The target is a bacterial plasmid stabilization protein.

Target sequence: MLSLDLTKDACKFWRSLDSKQYKQISNKILSLLEDPAPSDLKALQGNDQNFFRVDVGEFRIIYRIEASTLKLALIGRRNDDTVYKQFKRKY

Starting nanobody, numbered sequentially along the chain: EVQLVESGGGLVQTGGSLRLSCTASGSIFDFLYMGWYRQVPGTQYELVAGIFDRGVIKYEDSVKGRFTISRDNAKNTLYLQMNSLKPEDTGMYYCAGYLISRNRMSWGQGTQVTVSS

This is the structural model for those sequences.
């Protein structure tokens, strides 16, 4: 079982969601802690620092695995360039 | 430096019950998530039950209907009521929590649960 590390922005976005969406994200995060390489994961393009993405409903989670930690870099809406722009500014 | 301290483990016969407690010591903070994990001998850690600050609860399938997770925010204590215990429930049980102010998980040192046939 991996430990969890959220960025402040990811935590804030997650806590801002309505009850249904909060549950969607919460369930996905727990499943990633059990299996961080699910069948629907995608590597981010380019020579990145081993970041992956998974989609959950209308949302996208960008994360990486470091030692025994699931590091969630970003949670955002999958159809919004904001998720990609935020990731690019940090990485 | 928040410490999570588990208690309530022990030896019990099949069909018995135990109540685990996990209390945060030191500074008291808001937890986004708290959960119980177990390591069954010869296996990896598995989530037993988790609860989020907005009341979303998840149970591992094999404990549904038998175990109940709850949290008393006034006492900063997480509970796991374990009923109808089976030998397969034997393991070291860990309390874990994600503290918002630290943006990372904290883990307790564990409490042993042993279910004899």
């Amino acid at each position: 079982m991996l430990s969890l590390d959220l960025t402040k922005d990811a935590c804030k976005f997650w806590r801002s969601l309505d009850s249904k969406q909060y549950k969607q994200i919460s369930n996905k995060i727990l499943s990633l802690l059990e299996d961080p390489a699910p069948s629907d994961l995608k590597a981010l393009q380019g020579n990145d620092q081993n970041f992956f993405r998974v989609d959950v409903g209308e949302f996208r989670i960008i994360y990486r695995i470091e030692a025994s930690t699931l590091k969630l870099a970003l949670i955002g809406r999958r159809n919004d360039d904001t998720v990609y722009k935020q990731f690019k500014r940090k990485y | 430096e928040v410490q999570l301290v588990e208690s309530g483990g022990g030896l019990v016969q099949t069909g018995g019950s135990l109540r685990l407690s996990c209390t945060a010591s030191g500074s008291i903070f808001d937890f986004l998530y708290m959960g119980w994990y177990r390591q069954v001998p010869g296996t990896q850690y598995e989530l037993v039950a988790g609860i989020f600050d907005r009341g979303v609860i998840k149970y591992e399938d094999s404990v549904k209907g038998r175990f109940t997770i709850s949290r008393d925010n006034a006492k900063n204590t997480l509970y796991l009521q374990m009923n109808s215990l089976k030998p397969e429930d034997t393991g070291m049980y860990y309390c874990a929590g994600y503290l918002i102010s630290r943006n990372r998980m904290s883990w307790g040192q564990g409490t042993q649960v042993t279910v004899s046939s």

All structures and outcomes described here are computational predictions, and none has been confirmed by experiment.

## Step 1: L32F, F52Y and Y98N

With L32F, F52Y and Y98N together, the modelled interface deteriorates sharply from that of the starting design, the initial reference. In the reference, Leu32 (CDR1) lies against target Trp14 and Arg15, Phe52 (CDR2) against Trp14, Tyr22, Ser26 and Leu30, and Tyr98 (CDR3) along target Leu4 to Leu6. The variant cannot be placed reliably, and no single change can be blamed.

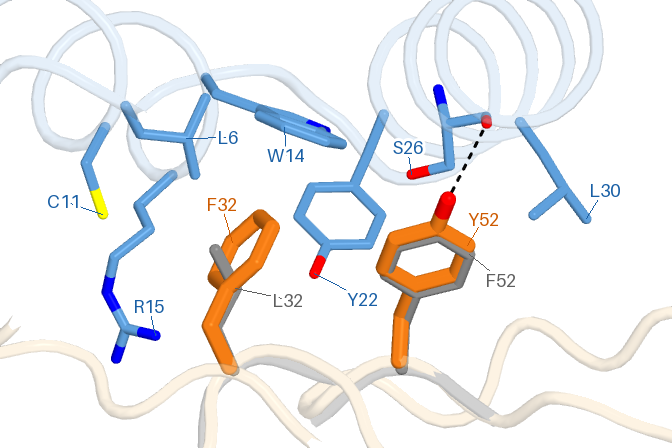
F52Y and L32F near target Trp14, Arg15, Tyr22 and Leu30, with old side chains gray, new ones orange and target residues blue. Here and below, any dashes link polar atoms that lie close in one sampled model; the text follows the consensus of the predictions, so the two can differ.

## Step 2: I100L

The CDR3 change I100L underperforms the reference in silico. Ile100 only grazes target Arg15, yet its replacement by an isomer leaves the binding mode uncertain. So faint a contact does not explain the result. The starting design remains the reference.

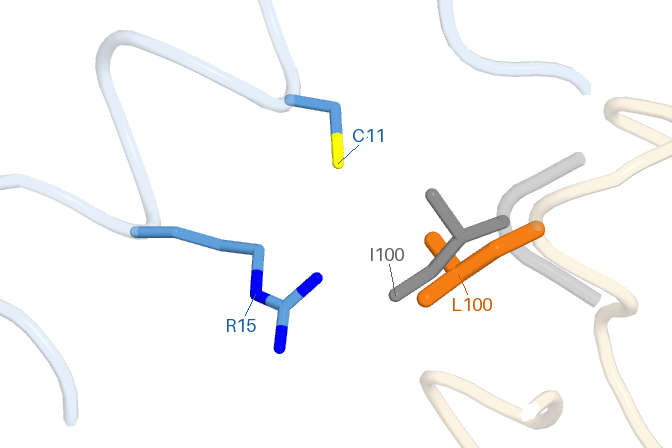
I100L beside target Cys11 and Arg15.

## Step 3: Y33F and V56Y

When Y33F is paired with V56Y, the modelled interface improves. Phe33 in CDR1 rests on target Leu30, as the tyrosine did. In CDR2, Val56 reached only target Tyr22 and Lys23, whereas Tyr56 extends along the helix to Ser26 and hydrogen-bonds to Asn27. Elsewhere, binder Asn103 gains hydrogen bonds to target Asp5 and the Leu6 backbone, while binder Tyr98 leaves Asp5. The wider reach of Tyr56 is a plausible cause, though this step does not isolate it. Both changes enter the reference.

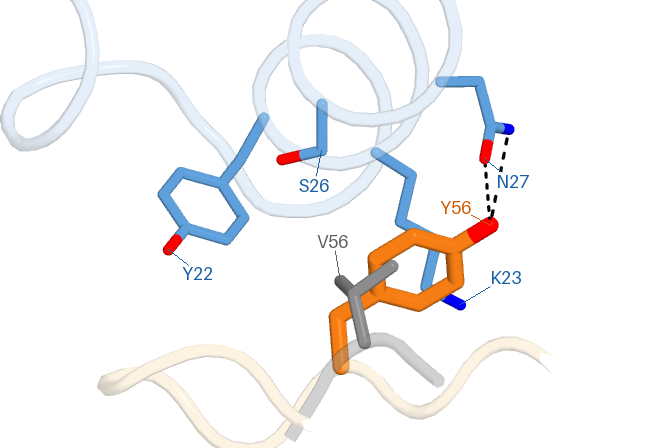
V56Y with target Tyr22, Lys23, Ser26 and Asn27.

## Step 4: F33W

F33W underperforms in silico, and Phe33 is retained. The indole keeps the contact with target Leu30 and adds Leu4, Trp14 and Leu33. Touching more hydrophobic surface is therefore not sufficient. The larger ring may crowd the site, although the contacts do not establish this.

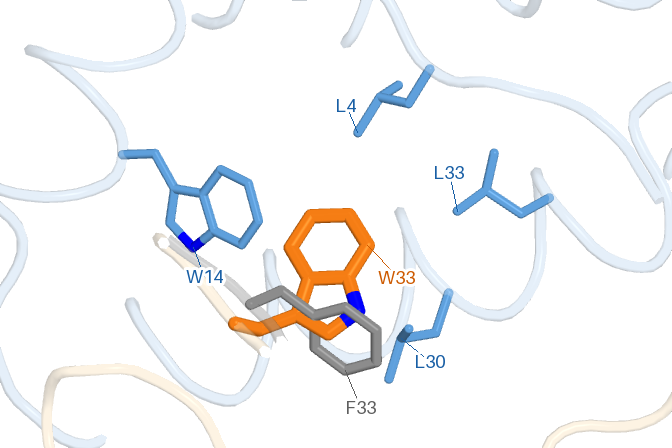
F33W among target Leu4, Trp14, Leu30 and Leu33.

## Step 5: F33L, R54D and I100Y

Combining F33L, R54D and I100Y makes the modelled interface deteriorate severely, and no dependable complex emerges. In the reference, CDR2 Arg54 hydrogen-bonds to the backbone of target Arg15 and Leu17 and leans on Tyr22. Aspartate cannot donate such bonds, which may matter, but the changes beside target Leu30 and Arg15 could also contribute. All are discarded.

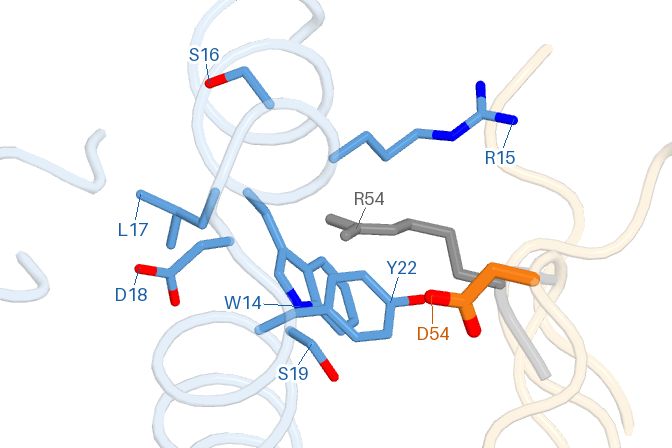
R54D laid onto the reference pose, near target Arg15, Leu17 and Tyr22.

## Step 6: N103R

The CDR3 change N103R outperforms the reference in silico. Asn103 hydrogen-bonded to target Asp5 and the Leu6 backbone. Arginine preserves the backbone bond and forms a salt bridge with Asp5, so charge complementarity probably accounts for the gain in this setting. Arg103 is carried forward.

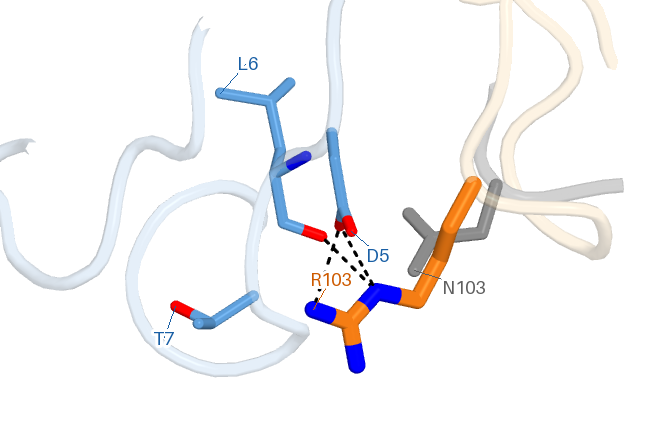
N103R next to target Asp5, Leu6 and Thr7.

## Step 7: L32V, F52S and R54H

A variant bearing L32V, F52S and R54H underperforms badly in silico and is dropped. Its position on the target is unresolved. Each change shortens a side chain that engaged the region around target Trp14, Arg15 and Tyr22, so a cumulative loss of packing and hydrogen bonding is a reasonable interpretation.

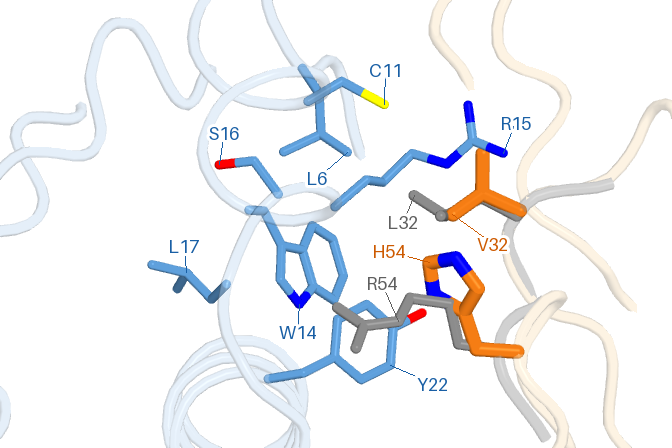
R54H and L32V overlaid on the reference pose, with target Trp14, Arg15, Leu17 and Tyr22.

## Step 8: M105L

After M105L, the modelled interface is essentially unchanged in quality. Like methionine, leucine at this CDR3 position lies against target Ser3 and Leu4, and it adds a backbone hydrogen bond to Ser3. Either hydrophobic side chain appears adequate, and the reference keeps Met105.

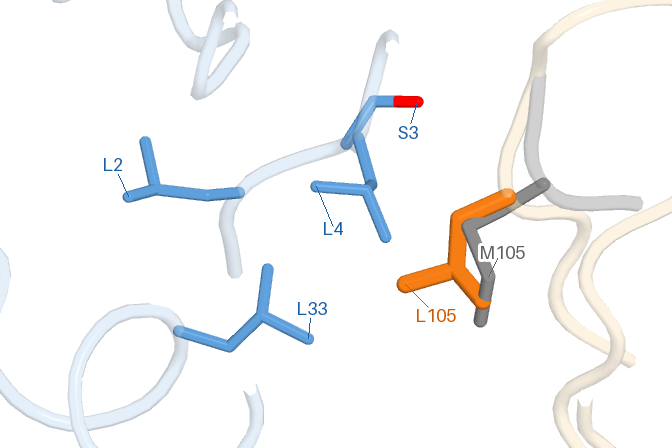
M105L alongside target Ser3, Leu4 and Leu33.

## Step 9: Y56Q

Y56Q alone causes the modelled interface to deteriorate greatly, so Tyr56 stays. The tyrosine spans target Tyr22, Lys23, Ser26 and Asn27, whereas the glutamine variant finds no well-defined placement. Since glutamine can also form hydrogen bonds, the broad, rigid ring seems to supply something that polarity alone cannot.

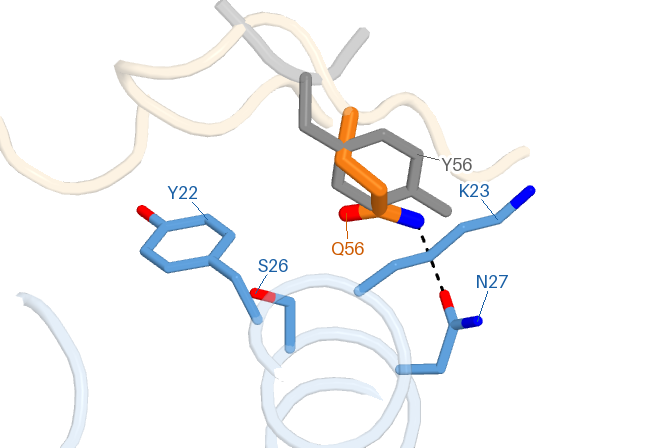
Y56Q facing target Tyr22, Lys23, Ser26 and Asn27.

## Step 10: Y98I, I100L and M105L

Together, the CDR3 changes Y98I, I100L and M105L outperform the reference in silico, and all are adopted. Ile98 touches only target Leu6, giving up the tyrosine's contact with Leu4 and its hydrogen bond to the Leu6 backbone. Leu100 settles against target Arg15, which isoleucine merely brushed. Leu105 makes backbone hydrogen bonds with target Ser3 and Leu4, and its contacts now include Leu33.

Binder Arg103 loses its salt bridge to target Asp5 but gains a main-chain pairing with Leu6 and contacts with Leu6 and Thr7, while binder Tyr56 moves off target Tyr22. I100L was unfavorable alone and M105L neutral, so the gain may come from Y98I or from the loop fitting the target strand better as a whole.

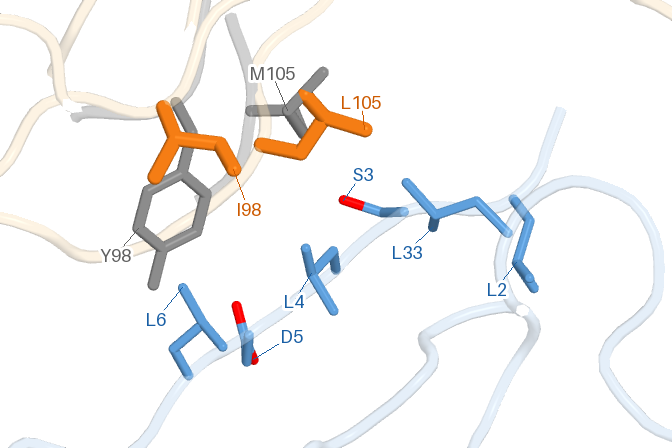
M105L and Y98I along target Ser3 to Leu6, with Leu33 nearby.

## Step 11: F52N, K58A and L105Q

With F52N, K58A and L105Q, the modelled interface deteriorates markedly, and the reference stands. The nanobody shifts, and Asn52 holds no stable contact. In CDR2, Lys58 lay against target Leu30, but Ala58 sits by Tyr22 and Lys23. Gln105 keeps the backbone pairing with target Leu4 but loses Ser3 and Leu33. Binder Phe33 and Leu47 also leave target Leu30, suggesting that the altered side chains no longer secure this hydrophobic face.

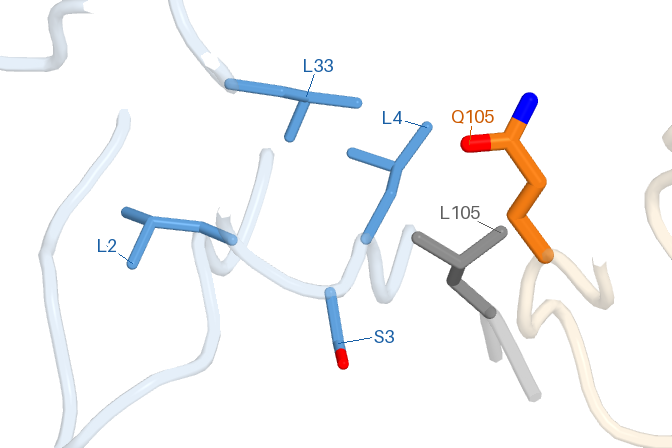
L105Q near target Ser3, Leu4 and Leu33.

## Step 12: L32Y, R54Y and K58Q

The combination of L32Y, R54Y and K58Q underperforms heavily in silico and is set aside. Again the nanobody is displaced. Tyr32 exchanges target Trp14 for Tyr22, Tyr54 retains none of the arginine's interactions, and Gln58 moves from target Leu30 to hydrogen-bond with the Ser19 backbone. Framework Tyr45 and Leu47 lose target Met1 and Leu30, respectively. The new contacts apparently fail to compensate.

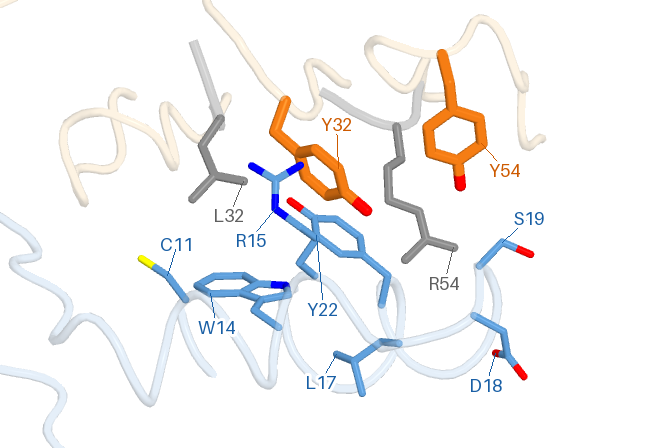
L32Y and R54Y with target Trp14, Arg15, Leu17 and Tyr22.

## Step 13: Y56V

The reversion Y56V underperforms in silico, and the reference is unaltered. Valine touches target Tyr22 and Lys23 but cannot reach Ser26 or hydrogen-bond to Asn27. Binder Leu105 also loses its backbone bond to target Ser3. This isolates a benefit of Tyr56 and supports its suspected role in step 3.

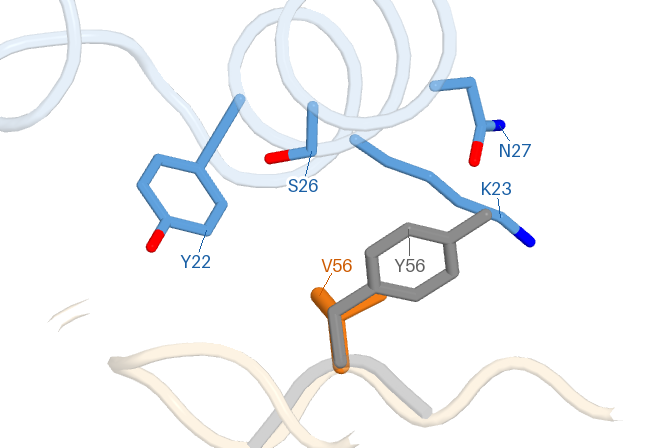
Y56V opposite target Tyr22, Lys23, Ser26 and Asn27.

## Step 14: F52V

Under F52V, the modelled interface deteriorates steeply. Valine maintains contact with target Tyr22 and Ser26 but loses Trp14 and Leu30, and new interactions between binder Leu47 and target Glu34 do not offset this. Hydrophobicity alone seems insufficient where the phenyl ring spans neighboring helices. Phe52 is kept.

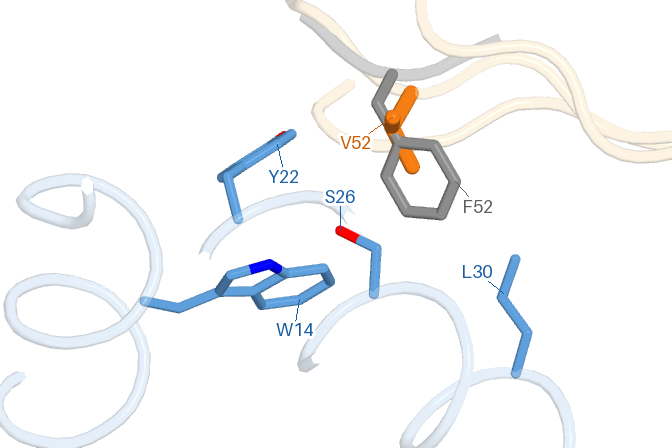
F52V amid target Trp14, Tyr22, Ser26 and Leu30.

## Step 15: L32W

L32W underperforms by a wide margin in silico and is rejected. Tryptophan stays on target Trp14 but leaves Arg15 for Ser26, Ile29 and Leu30, and the nanobody repositions. Binder Phe52 loses target Trp14, the framework contacts with Met1 and Leu30 are disturbed, and binder Arg54 approaches the like-charged target Arg15. The indole probably competes for the surface that Phe52 occupied.

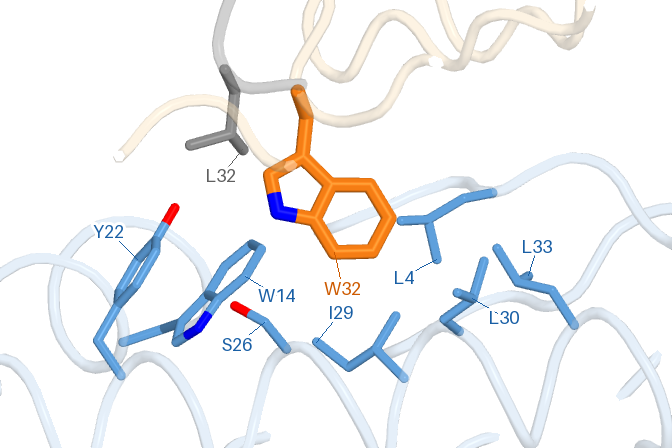
L32W among target Trp14, Ser26, Ile29 and Leu30.

## Step 16: F33S, F52D and K58D

Introducing F33S, F52D and K58D makes the modelled interface deteriorate drastically, with no credible docking arrangement. Each original residue contacted target Leu30. Short polar or acidic side chains are poor partners for a leucine, which plausibly explains the outcome, though their separate effects are unknown. None is retained.

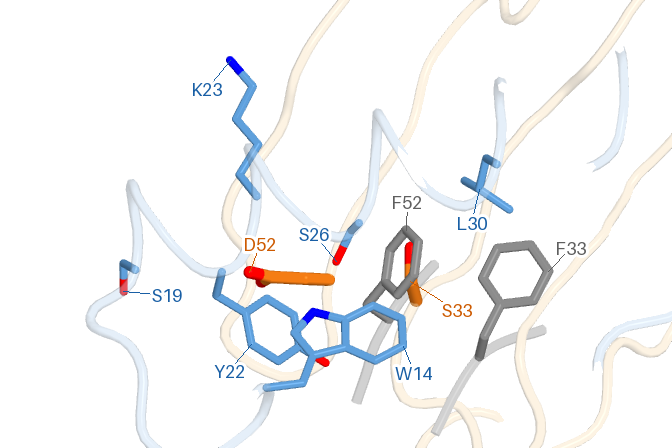
F52D and F33S near target Trp14, Tyr22, Ser26 and Leu30.

## Step 17: L32V, F52V and L105V

In silico, L32V, F52V and L105V jointly underperform by a large amount, leaving the reference in place. Val32 trades target Arg15 for Tyr22, Val52 again loses Trp14 and Leu30, and Val105 keeps its pairing with Leu4 but falls short of Leu33. The salt bridge from binder Asp53 to target Arg15 also disappears. F52V was highly unfavorable alone, so the other valines cannot be judged.

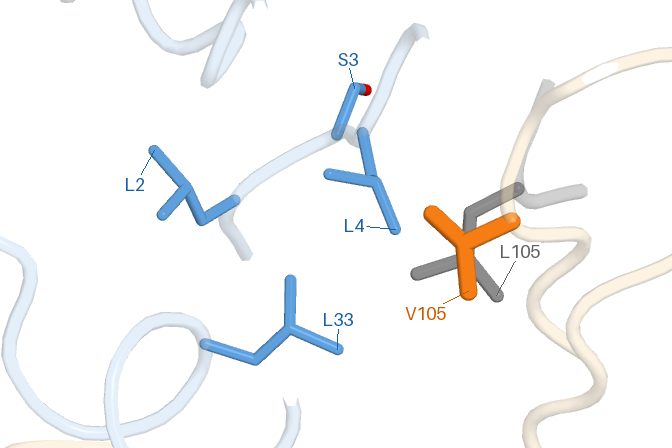
L105V beside target Ser3, Leu4 and Leu33.

## Step 18: Y56D and R103N

Pairing Y56D with R103N makes the modelled interface deteriorate strongly, and the pair is not kept. The variant's orientation is undetermined. It lacks both the ring that met target Lys23, Ser26 and Asn27 and the long side chain that ran along target Leu6, Thr7, Lys8 and Cys11. Earlier single changes suggest that both losses count.

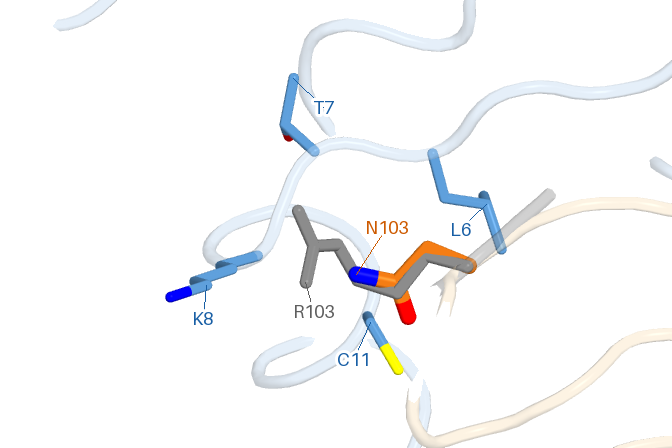
R103N with target Leu6, Thr7, Lys8 and Cys11.

## Step 19: R54Y, I98V and R103Y

The variant with R54Y, I98V and R103Y greatly underperforms in silico and is discarded. Tyr54 still hydrogen-bonds to the backbone of target Arg15 but not Leu17, and Val98 scarcely reaches target Leu6. Tyr103 preserves the main-chain pairing with Leu6 but loses the additional bond to that backbone and the Thr7 contact. These modest losses may add up, as may the removal of positive charge.

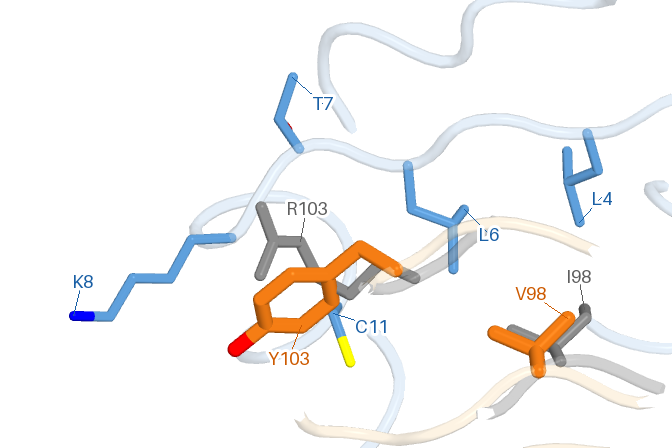
R103Y and I98V along target Leu4, Leu6, Thr7, Lys8 and Cys11.

## The resulting design and the target's preferences

The best design is the reference from step 10, carrying Y33F, V56Y, Y98I, I100L, N103R and M105L. It far outperforms the starting nanobody in silico, and its interface is predicted with confidence.

Final sequence: EVQLVESGGGLVQTGGSLRLSCTASGSIFDFLFMGWYRQVPGTQYELVAGIFDRGYIKYEDSVKGRFTISRDNAKNTLYLQMNSLKPEDTGMYYCAGILLSRRRLSWGQGTQVTVSS

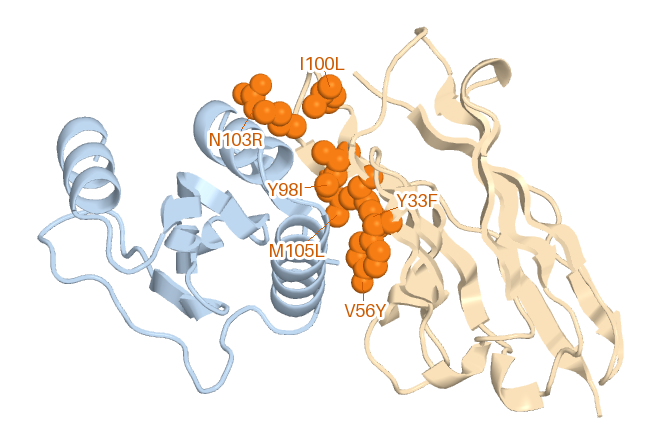
The final complex, with the target pale blue, the binder pale orange and side chains that differ from the start as orange spheres.

On the target's helical face, the predictions favor a close hydrophobic fit. Binder Phe52 spans target Trp14, Tyr22, Ser26 and Leu30, with Leu32 against Trp14 and Arg15, and with Phe33, Leu47 and Lys58 around Leu30. Position 56 is best served by tyrosine, which covers the helix and hydrogen-bonds to target Asn27. At the polar edge, binder Asp53 pairs with target Arg15 and Tyr22, and Arg54 bonds to the target backbone, although neither was varied alone.

Along the target's N-terminal strand, the predictions favor backbone pairing through binder positions 103 and 105, with arginine at 103 and leucine or methionine at 105. Ile98 and Leu100 are supported only in combination with Leu105. In the final model, binder Arg104 supplies the salt bridge to target Asp5, and framework Tyr45 and Trp107 rest against target Met1.

The predictions disfavor tryptophan at binder positions 32 and 33, valine at 52, and valine or glutamine at 56. Every variant that replaces Phe52 or Arg54 fares much worse, although most carry other changes too. Additional contacts appear to help only when they preserve the fit around target Trp14 and Leu30.